An acidic surface poses a particular problem for a binder: its carboxylates are costly to take out of water unless each finds a hydrogen bond or an opposite charge. This site, on transcription initiation factor IIA subunit 2 from Caenorhabditis elegans, had aspartates and lysines on two helical stretches, joined by a loop of one glutamine and three nonpolar residues.

Target sequence: MEKPNYQLYRNTTLGQALQKTLDDFVGDQMIPDSLSKKIMDSFDKSINKILPHKAKNKVNFRADKLRAYRYCDNVWTFIVEQIDLRDAVEGGTVDRLKIVACDGQTKGQIGHA

Starting antibody Fv: VH: QVQLQESGPGLVKPSETLSLTCTVSGFPVGERAAHWVRQAPGKGLEWLGVINPNRIVHYNTPFTSRLTISVDTSKNQFSLKLSSVTAADTAVYYCARRSEGLKYHWGQGTLVTVSS VL: EIVLTQSPDFQSVTPKEKVTITCRASQSVDTSLHWYQQKPDQSPKLLIKHASTLMSGIPSRFSGSGSGTDFTLTINSLEAEDAATYYCQQRYTLLWTFGQGTKLEIK

Computed backbone of the complex, before any changes:
Amino acid sequence: MEKPNYQLYRNTTLGQALQKTLDDFVGDQMIPDSLSKKIMDSFDKSINKILPHKAKNKVNFRADKLRAYRYCDNVWTFIVEQIDLRDAVEGGTVDRLKIVACDGQTKGQIGHA
Amino acid sequence: QVQLQESGPGLVKPSETLSLTCTVSGFPVGERAAHWVRQAPGKGLEWLGVINPNRIVHYNTPFTSRLTISVDTSKNQFSLKLSSVTAADTAVYYCARRSEGLKYHWGQGTLVTVSS
Amino acid sequence: EIVLTQSPDFQSVTPKEKVTITCRASQSVDTSLHWYQQKPDQSPKLLIKHASTLMSGIPSRFSGSGSGTDFTLTINSLEAEDAATYYCQQRYTLLWTFGQGTKLEIK
Repeated sequence: MEKPNYQLYRNTTLGQALQKTLDDFVGDQMIPDSLSKKIMDSFDKSINKILPHKAKNKVNFRADKLRAYRYCDNVWTFIVEQIDLRDAVEGGTVDRLKIVACDGQTKGQIGHA
Repeated sequence: QVQLQESGPGLVKPSETLSLTCTVSGFPVGERAAHWVRQAPGKGLEWLGVINPNRIVHYNTPFTSRLTISVDTSKNQFSLKLSSVTAADTAVYYCARRSEGLKYHWGQGTLVTVSS
Repeated sequence: EIVLTQSPDFQSVTPKEKVTITCRASQSVDTSLHWYQQKPDQSPKLLIKHASTLMSGIPSRFSGSGSGTDFTLTINSLEAEDAATYYCQQRYTLLWTFGQGTKLEIK
């Protein structure tokens, strides 16, 4: 399996549940493996197109410390501490938060093809 | 423990119908894909067809006009009928049923000879 | 219609040697290519699924590789009990196909 940002969401619980269901359908000869692969490709396209526009998790926060950061394969990981989630409603302070973020621009959004 | 057992006549006359039954013990037959595969003496494996949990059948192309695969859930069996047989249909016939993932339970095979 | 062609058809091999069997598909089957072992008078046994994943209980001397149209089964140190016929199989479509088989004998 190639490792592009375009397939990142396959590792989510939704993506894993879809893959597991399709594997059972293929295993029981209910659909061909080619259709399973097309469905997973459609999942990649749909989730990458829709999430940047439909995600409503816009949270403002303040953190006192950046403990660690990493950039690898177009994915940022931040570990921050002493977070004030003042606009998050149920918020208050959080001792430690891991933020995983990626650039929404994948090969499907790049102007090459 | 899941076991599959092929049964049927070992000798069939040319032009008649070859009929085999696979009896499944340990699991309901209709919940997973069930297949027939054959092997002519000294030859390779030849897939004949499958019946899936929705009772849809898929047959290997050369057999589309002669082959019937069916399931009987009350007896926990699935069956093969191959019409208009010739000597070329002489083979060991295997039944196989999906267990989980890509793993199948296979029967031991039964030799069917087509001869006058 | 997907045709699988194995090579060689037959090989006579000295114990402890490495054996390589190839399978070529007439069109891409991605990684939906599986390997079976069949010993005389026995039903086929699945060795490797998805081109390279060893089934539980299969000795580690067996390995597989490939994707698309070209696939390889390798036995790294042949044992006497590995004398058998080996088949590749595609499950990429609803109509399964087996290769013609490769028979291994021990010298």

Numbering is sequential along each chain. Antibody residues are marked heavy or light, and all others belong to the target. The structures and every gain or loss in binding were computed, and none was checked by experiment.

In the starting model, heavy Arg98 formed salt bridges with Asp24 and Asp28, and the backbone of heavy Ala33 hydrogen-bonded to Asp28. Both chains surrounded Gln29, while light CDR3 ran along the target as far as Ser34.

## Design 1

Light Y92W was predicted to be advantageous. The tyrosine had rested against Asp33 and Ser34, sharing a backbone hydrogen bond with Asp33. Tryptophan kept these contacts, added a backbone bond to Ser34 and reached Lys37. Its larger ring probably covered more of the helix surface, and this design became the running best.

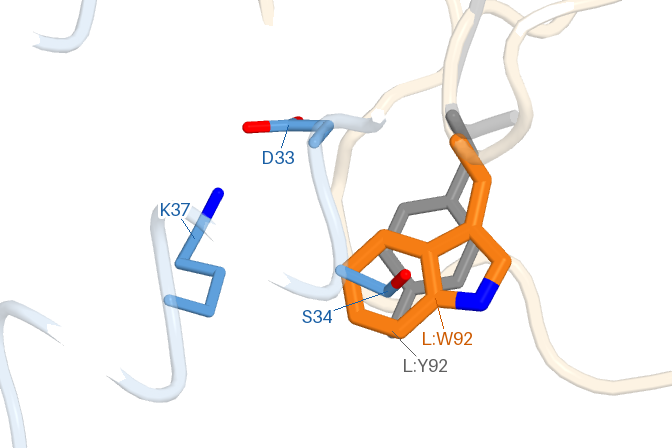
Light Y92W beside target Asp33, Ser34 and Lys37, with the old side chain gray, the new one orange and target residues blue. In every panel, a dashed line is a polar contact in that particular model; the text follows the consensus of the predictions, so the two can differ.

## Design 2

Light M55L/W92Y left predicted affinity about level. Neither residue at light 55 made a lasting target contact. The restored tyrosine gave up Lys37 and the backbone bond to Ser34 with little apparent cost, which tempers the case for tryptophan. Neither substitution was kept.

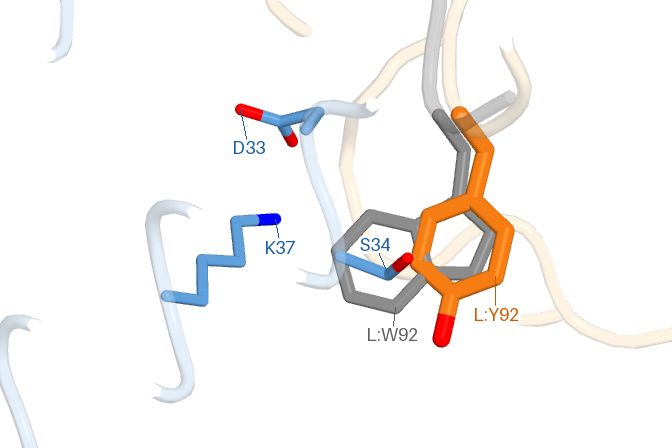
Light W92Y with target Asp33, Ser34 and Lys37.

## Design 3

Heavy P53R with light S32R was predicted to be tolerated. Heavy Arg53 retained the proline's contacts with Asp28 and Met30 and added salt bridges to Asp24 and Asp28. Light Arg32 replaced a hydrogen bond to Asp33 with a salt bridge. The cost of desolvating and ordering two long side chains may have cancelled the added attraction, and the running best stood.

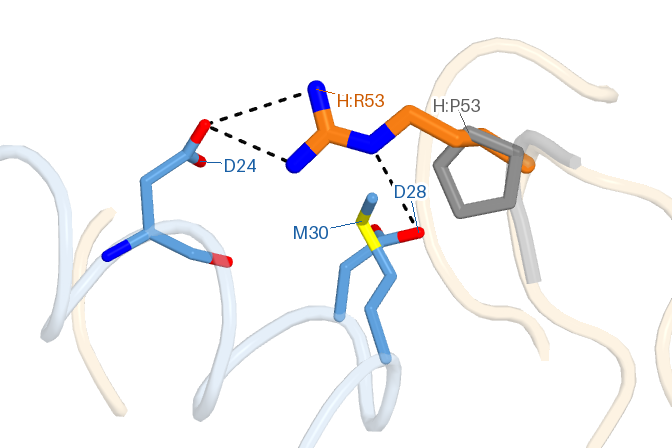
Heavy P53R with target Asp24, Asp28 and Met30.

## Design 4

With heavy A33Y and light T31S, predicted affinity fell steeply. Heavy Ala33 had sat directly against Asp28, whereas light Thr31 had only grazed Lys37. The variant could not be placed reliably on the target, so its contacts were unknown. Crowding by the tyrosine was the likelier cause, though it was not tested alone. Both substitutions were discarded.

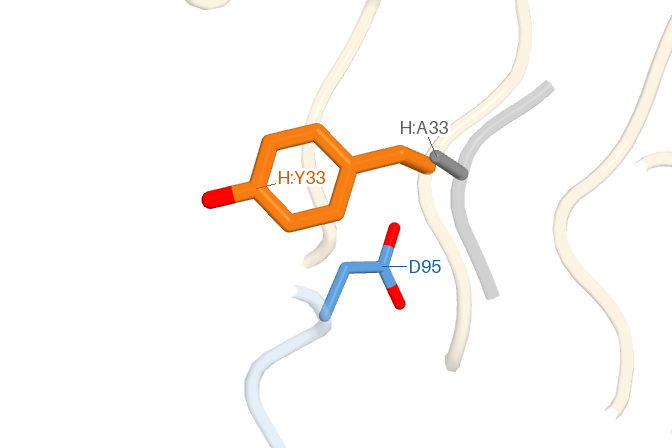
Heavy A33Y, with the previous binder superimposed on the new pose and target Asp95 drawn.

## Design 5

Light L94N was predicted to be tolerated. Leucine had lain against Gln29, Ile31 and Pro32, while asparagine packed against Pro32 alone. The hydrogen bond from the light backbone to Gln29 survived, suggesting that a nonpolar side chain was dispensable here. The running best retained leucine.

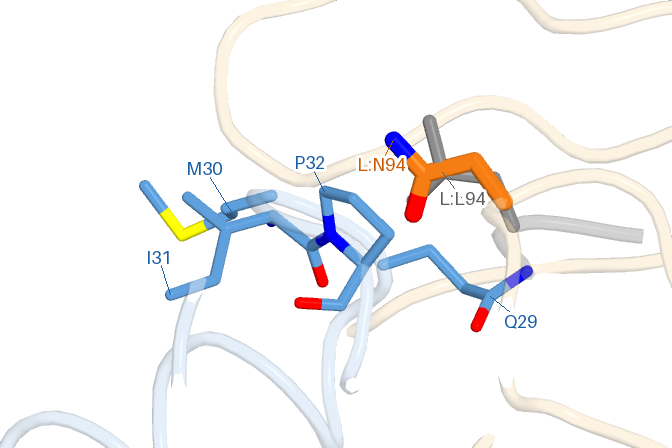
Light L94N beside the target loop from Gln29 to Pro32.

## Design 6

Predicted affinity rose with light R91I/L94K. Light Arg91 had scarcely reached Asp33, but isoleucine packed against it and formed a hydrogen bond between the backbones. Light Lys94 kept contact with Ile31 and Pro32, exchanging the bond to Gln29 for one to the Met30 backbone.

Elsewhere, heavy Gly101 gained a backbone bond to Asp24, and light Asp30 lost its salt bridge to Lys37. The compact isoleucine may have let light CDR3 settle closer, although this design could not apportion the credit. Both substitutions were carried forward.

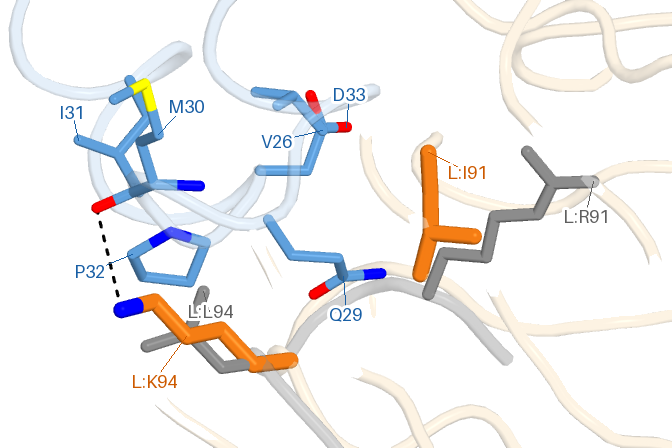
Light R91I/L94K with target Val26 and Gln29 through Asp33.

## Design 7

The double reversion light W92Y/K94L made little difference to predicted affinity. Tyrosine lost the contact with Lys37 but held the backbone bonds to Ser34, and leucine traded Met30 for Gln29. Both positions thus remained hydrogen-bonded to the target, which may explain their tolerance. The running best was unchanged.

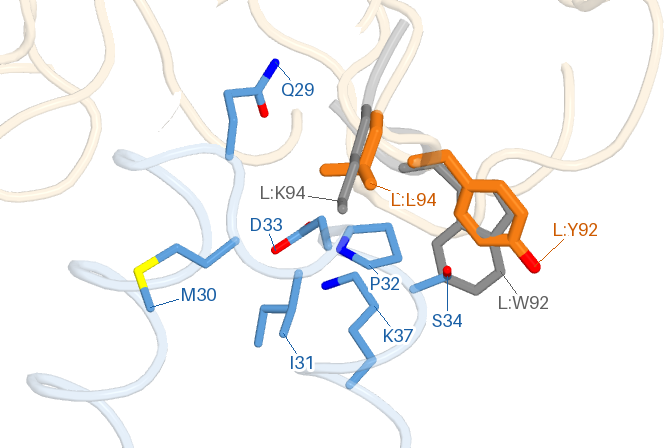
Light W92Y/K94L with target Gln29 through Ser34, and Lys37.

## Design 8

Light I91R/W96L was predicted to be tolerated. Arginine lost the isoleucine's packing on Asp33, yet this time kept the backbone bond and also hydrogen-bonded to Gln29 and the Val26 backbone. These bonds, and a new salt bridge from heavy Glu100 to Lys20, may have compensated. Light 96 only brushed Gln29 with either side chain. The pair was not adopted.

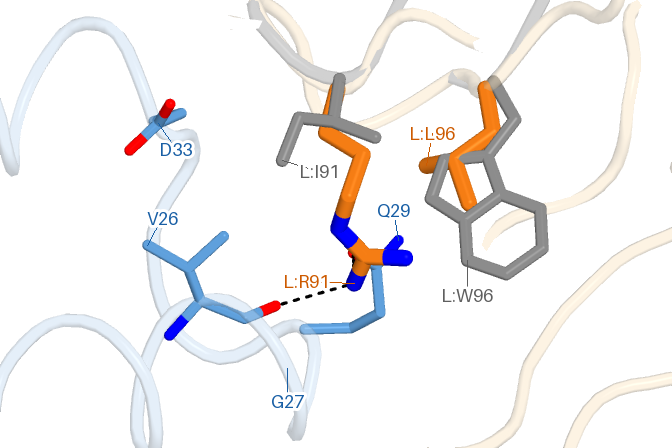
Light I91R/W96L with target Val26, Gly27, Gln29 and Asp33.

## Design 9

On its own, light K94L was neutral for predicted affinity. Leucine again exchanged the bond to Met30 for one to Gln29 while staying against Ile31 and Pro32. Lysine's charge therefore seemed unnecessary, pointing to light Ile91 as the likelier source of the gain in design 6. Lysine stayed in the running best.

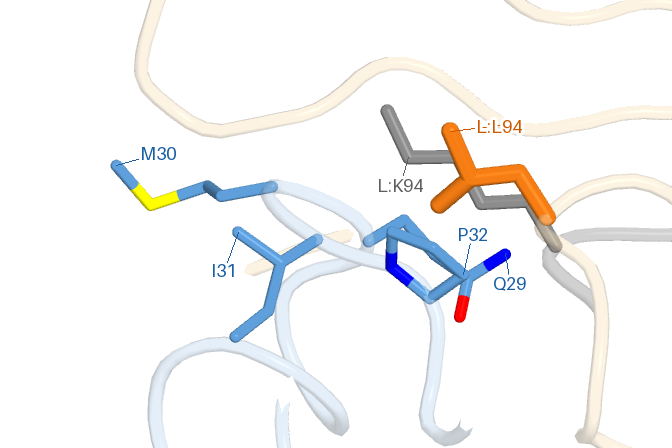
Light K94L with target Gln29, Met30, Ile31 and Pro32.

## Design 10

Heavy A33Y/P53S was predicted to be severely damaging. Alanine and proline had both fitted against Asp28, the alanine also touching Gln29, and no trustworthy arrangement emerged for their replacements. The pair was rejected. Heavy A33Y was common to this result and design 4, strengthening the inference that an aromatic ring had no room there.

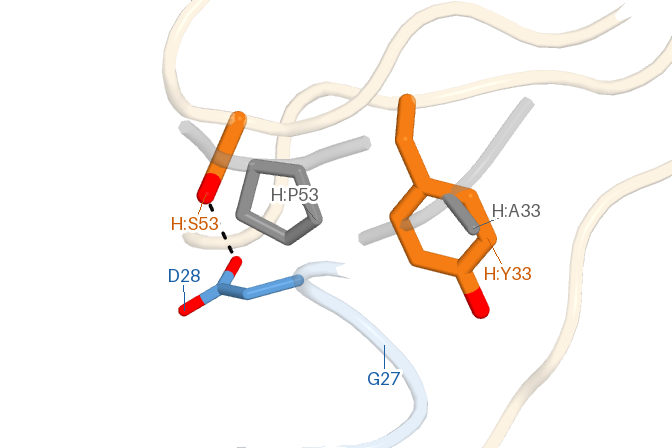
Heavy A33Y/P53S, with the previous binder superimposed on the new pose and target Gly27 and Asp28 drawn.

## Design 11

Predicted affinity fell with light I91Y. Tyrosine touched Val26 as well as Asp33, but lacked the isoleucine's backbone bond to Asp33. The rigid ring probably held the backbones apart, a loss that extra packing did not repay. Isoleucine was retained.

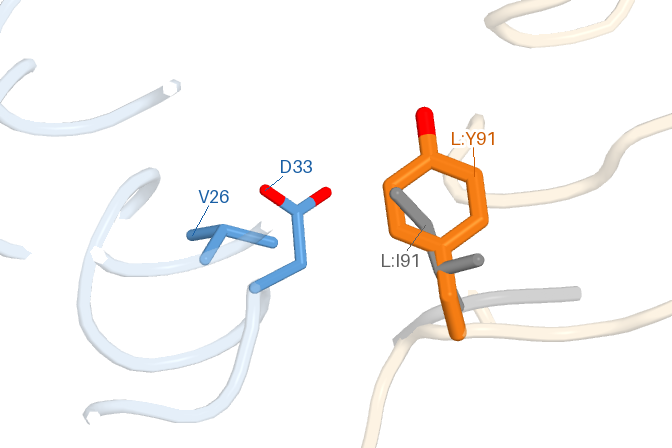
Light I91Y with target Val26 and Asp33.

## Design 12

Heavy Y104H with light I91R was predicted to be damaging. Heavy Tyr104 had hydrogen-bonded to the Gly27 backbone, which the shorter histidine hardly reached. Light Arg91 kept the backbone bond to Asp33 but lost the packing. Since arginine had been tolerated in design 8, the missing tyrosine bond was the more plausible cause, though it was not isolated. Neither substitution was kept.

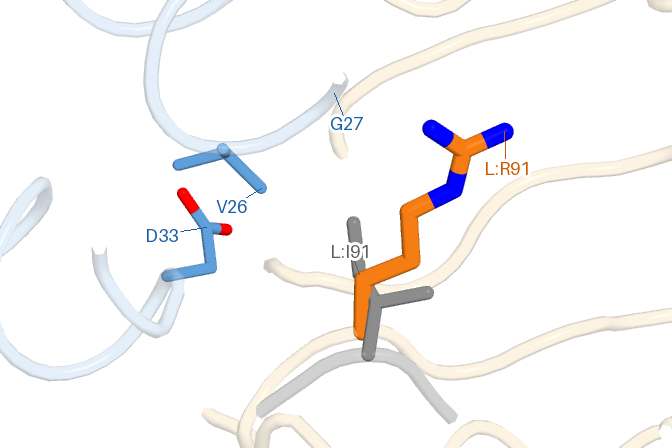
Light I91R with target Val26, Gly27 and Asp33.

## Design 13

Light W96H brought a slight fall in predicted affinity. Histidine gained a hydrogen bond to Gln29, which tryptophan had only skimmed. However, heavy Ala33 and heavy His35 lost contact with Gln29, and light Ile91 lost its backbone bond to Asp33. The local gain may have unsettled the wider fit, and tryptophan remained.

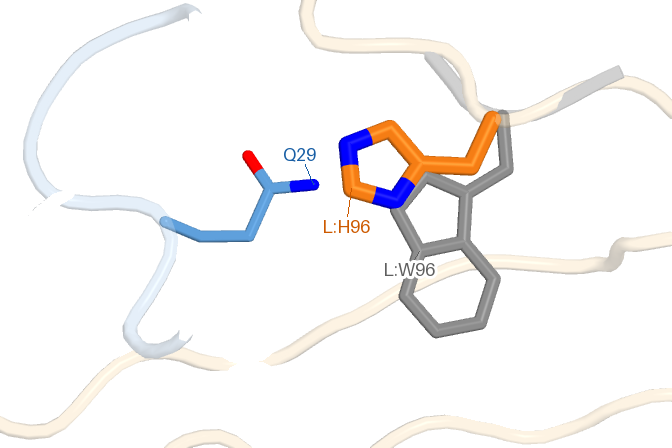
Light W96H with target Gln29.

## Design 14

Heavy H58N with light D30S was predicted to be advantageous. The direct contacts did not explain this: heavy 58 still barely met Gln29, and light 30 still lay against Lys37. Elsewhere, heavy Glu100 gained a salt bridge to Lys20, and light Lys94 shifted its hydrogen bonding from Met30 to Gln29. Removing a negative charge near an acidic surface may have helped. Both substitutions entered the running best.

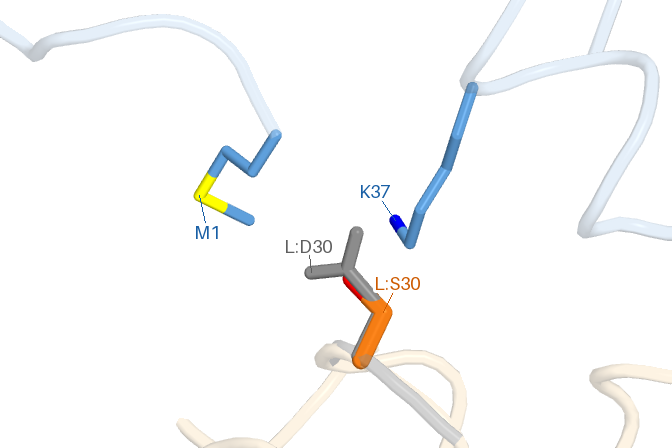
Light D30S with target Met1 and Lys37.

## The resulting antibody

Design 14 was the overall best, combining heavy H58N with light D30S/R91I/Y92W/L94K. Its predicted binding was far better than that of the starting antibody, and its interface was modelled with moderate confidence.

Final sequence: VH: QVQLQESGPGLVKPSETLSLTCTVSGFPVGERAAHWVRQAPGKGLEWLGVINPNRIVNYNTPFTSRLTISVDTSKNQFSLKLSSVTAADTAVYYCARRSEGLKYHWGQGTLVTVSS VL: EIVLTQSPDFQSVTPKEKVTITCRASQSVSTSLHWYQQKPDQSPKLLIKHASTLMSGIPSRFSGSGSGTDFTLTINSLEAEDAATYYCQQIWTKLWTFGQGTKLEIK

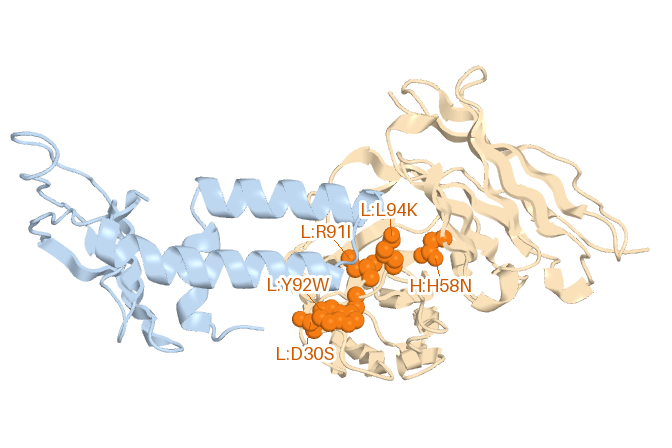
The final complex, with the target pale blue, the binder pale orange and side chains that differ from the start as orange spheres.

For this target, the predictions favored close backbone contact supported by a few well-placed charges. On the heavy chain, that meant a small residue at 33 against target Asp28, arginine at 98 pairing with target Asp24 and Asp28, and tyrosine at 104 reaching the target Gly27 backbone. On the light chain, it meant a residue at 91 that preserved the backbone bond to target Asp33, as isoleucine did, and an aromatic ring at 92 over target Ser34, perhaps preferably tryptophan. Light 94 accepted leucine, asparagine or lysine, while light Ser30 and heavy Asn58 were favored as a pair.

The predictions argued against tyrosine at heavy 33 or light 91, and against histidine at heavy 104 or, more mildly, light 96. Additional arginines facing the aspartates brought no predicted gain, even when they formed salt bridges.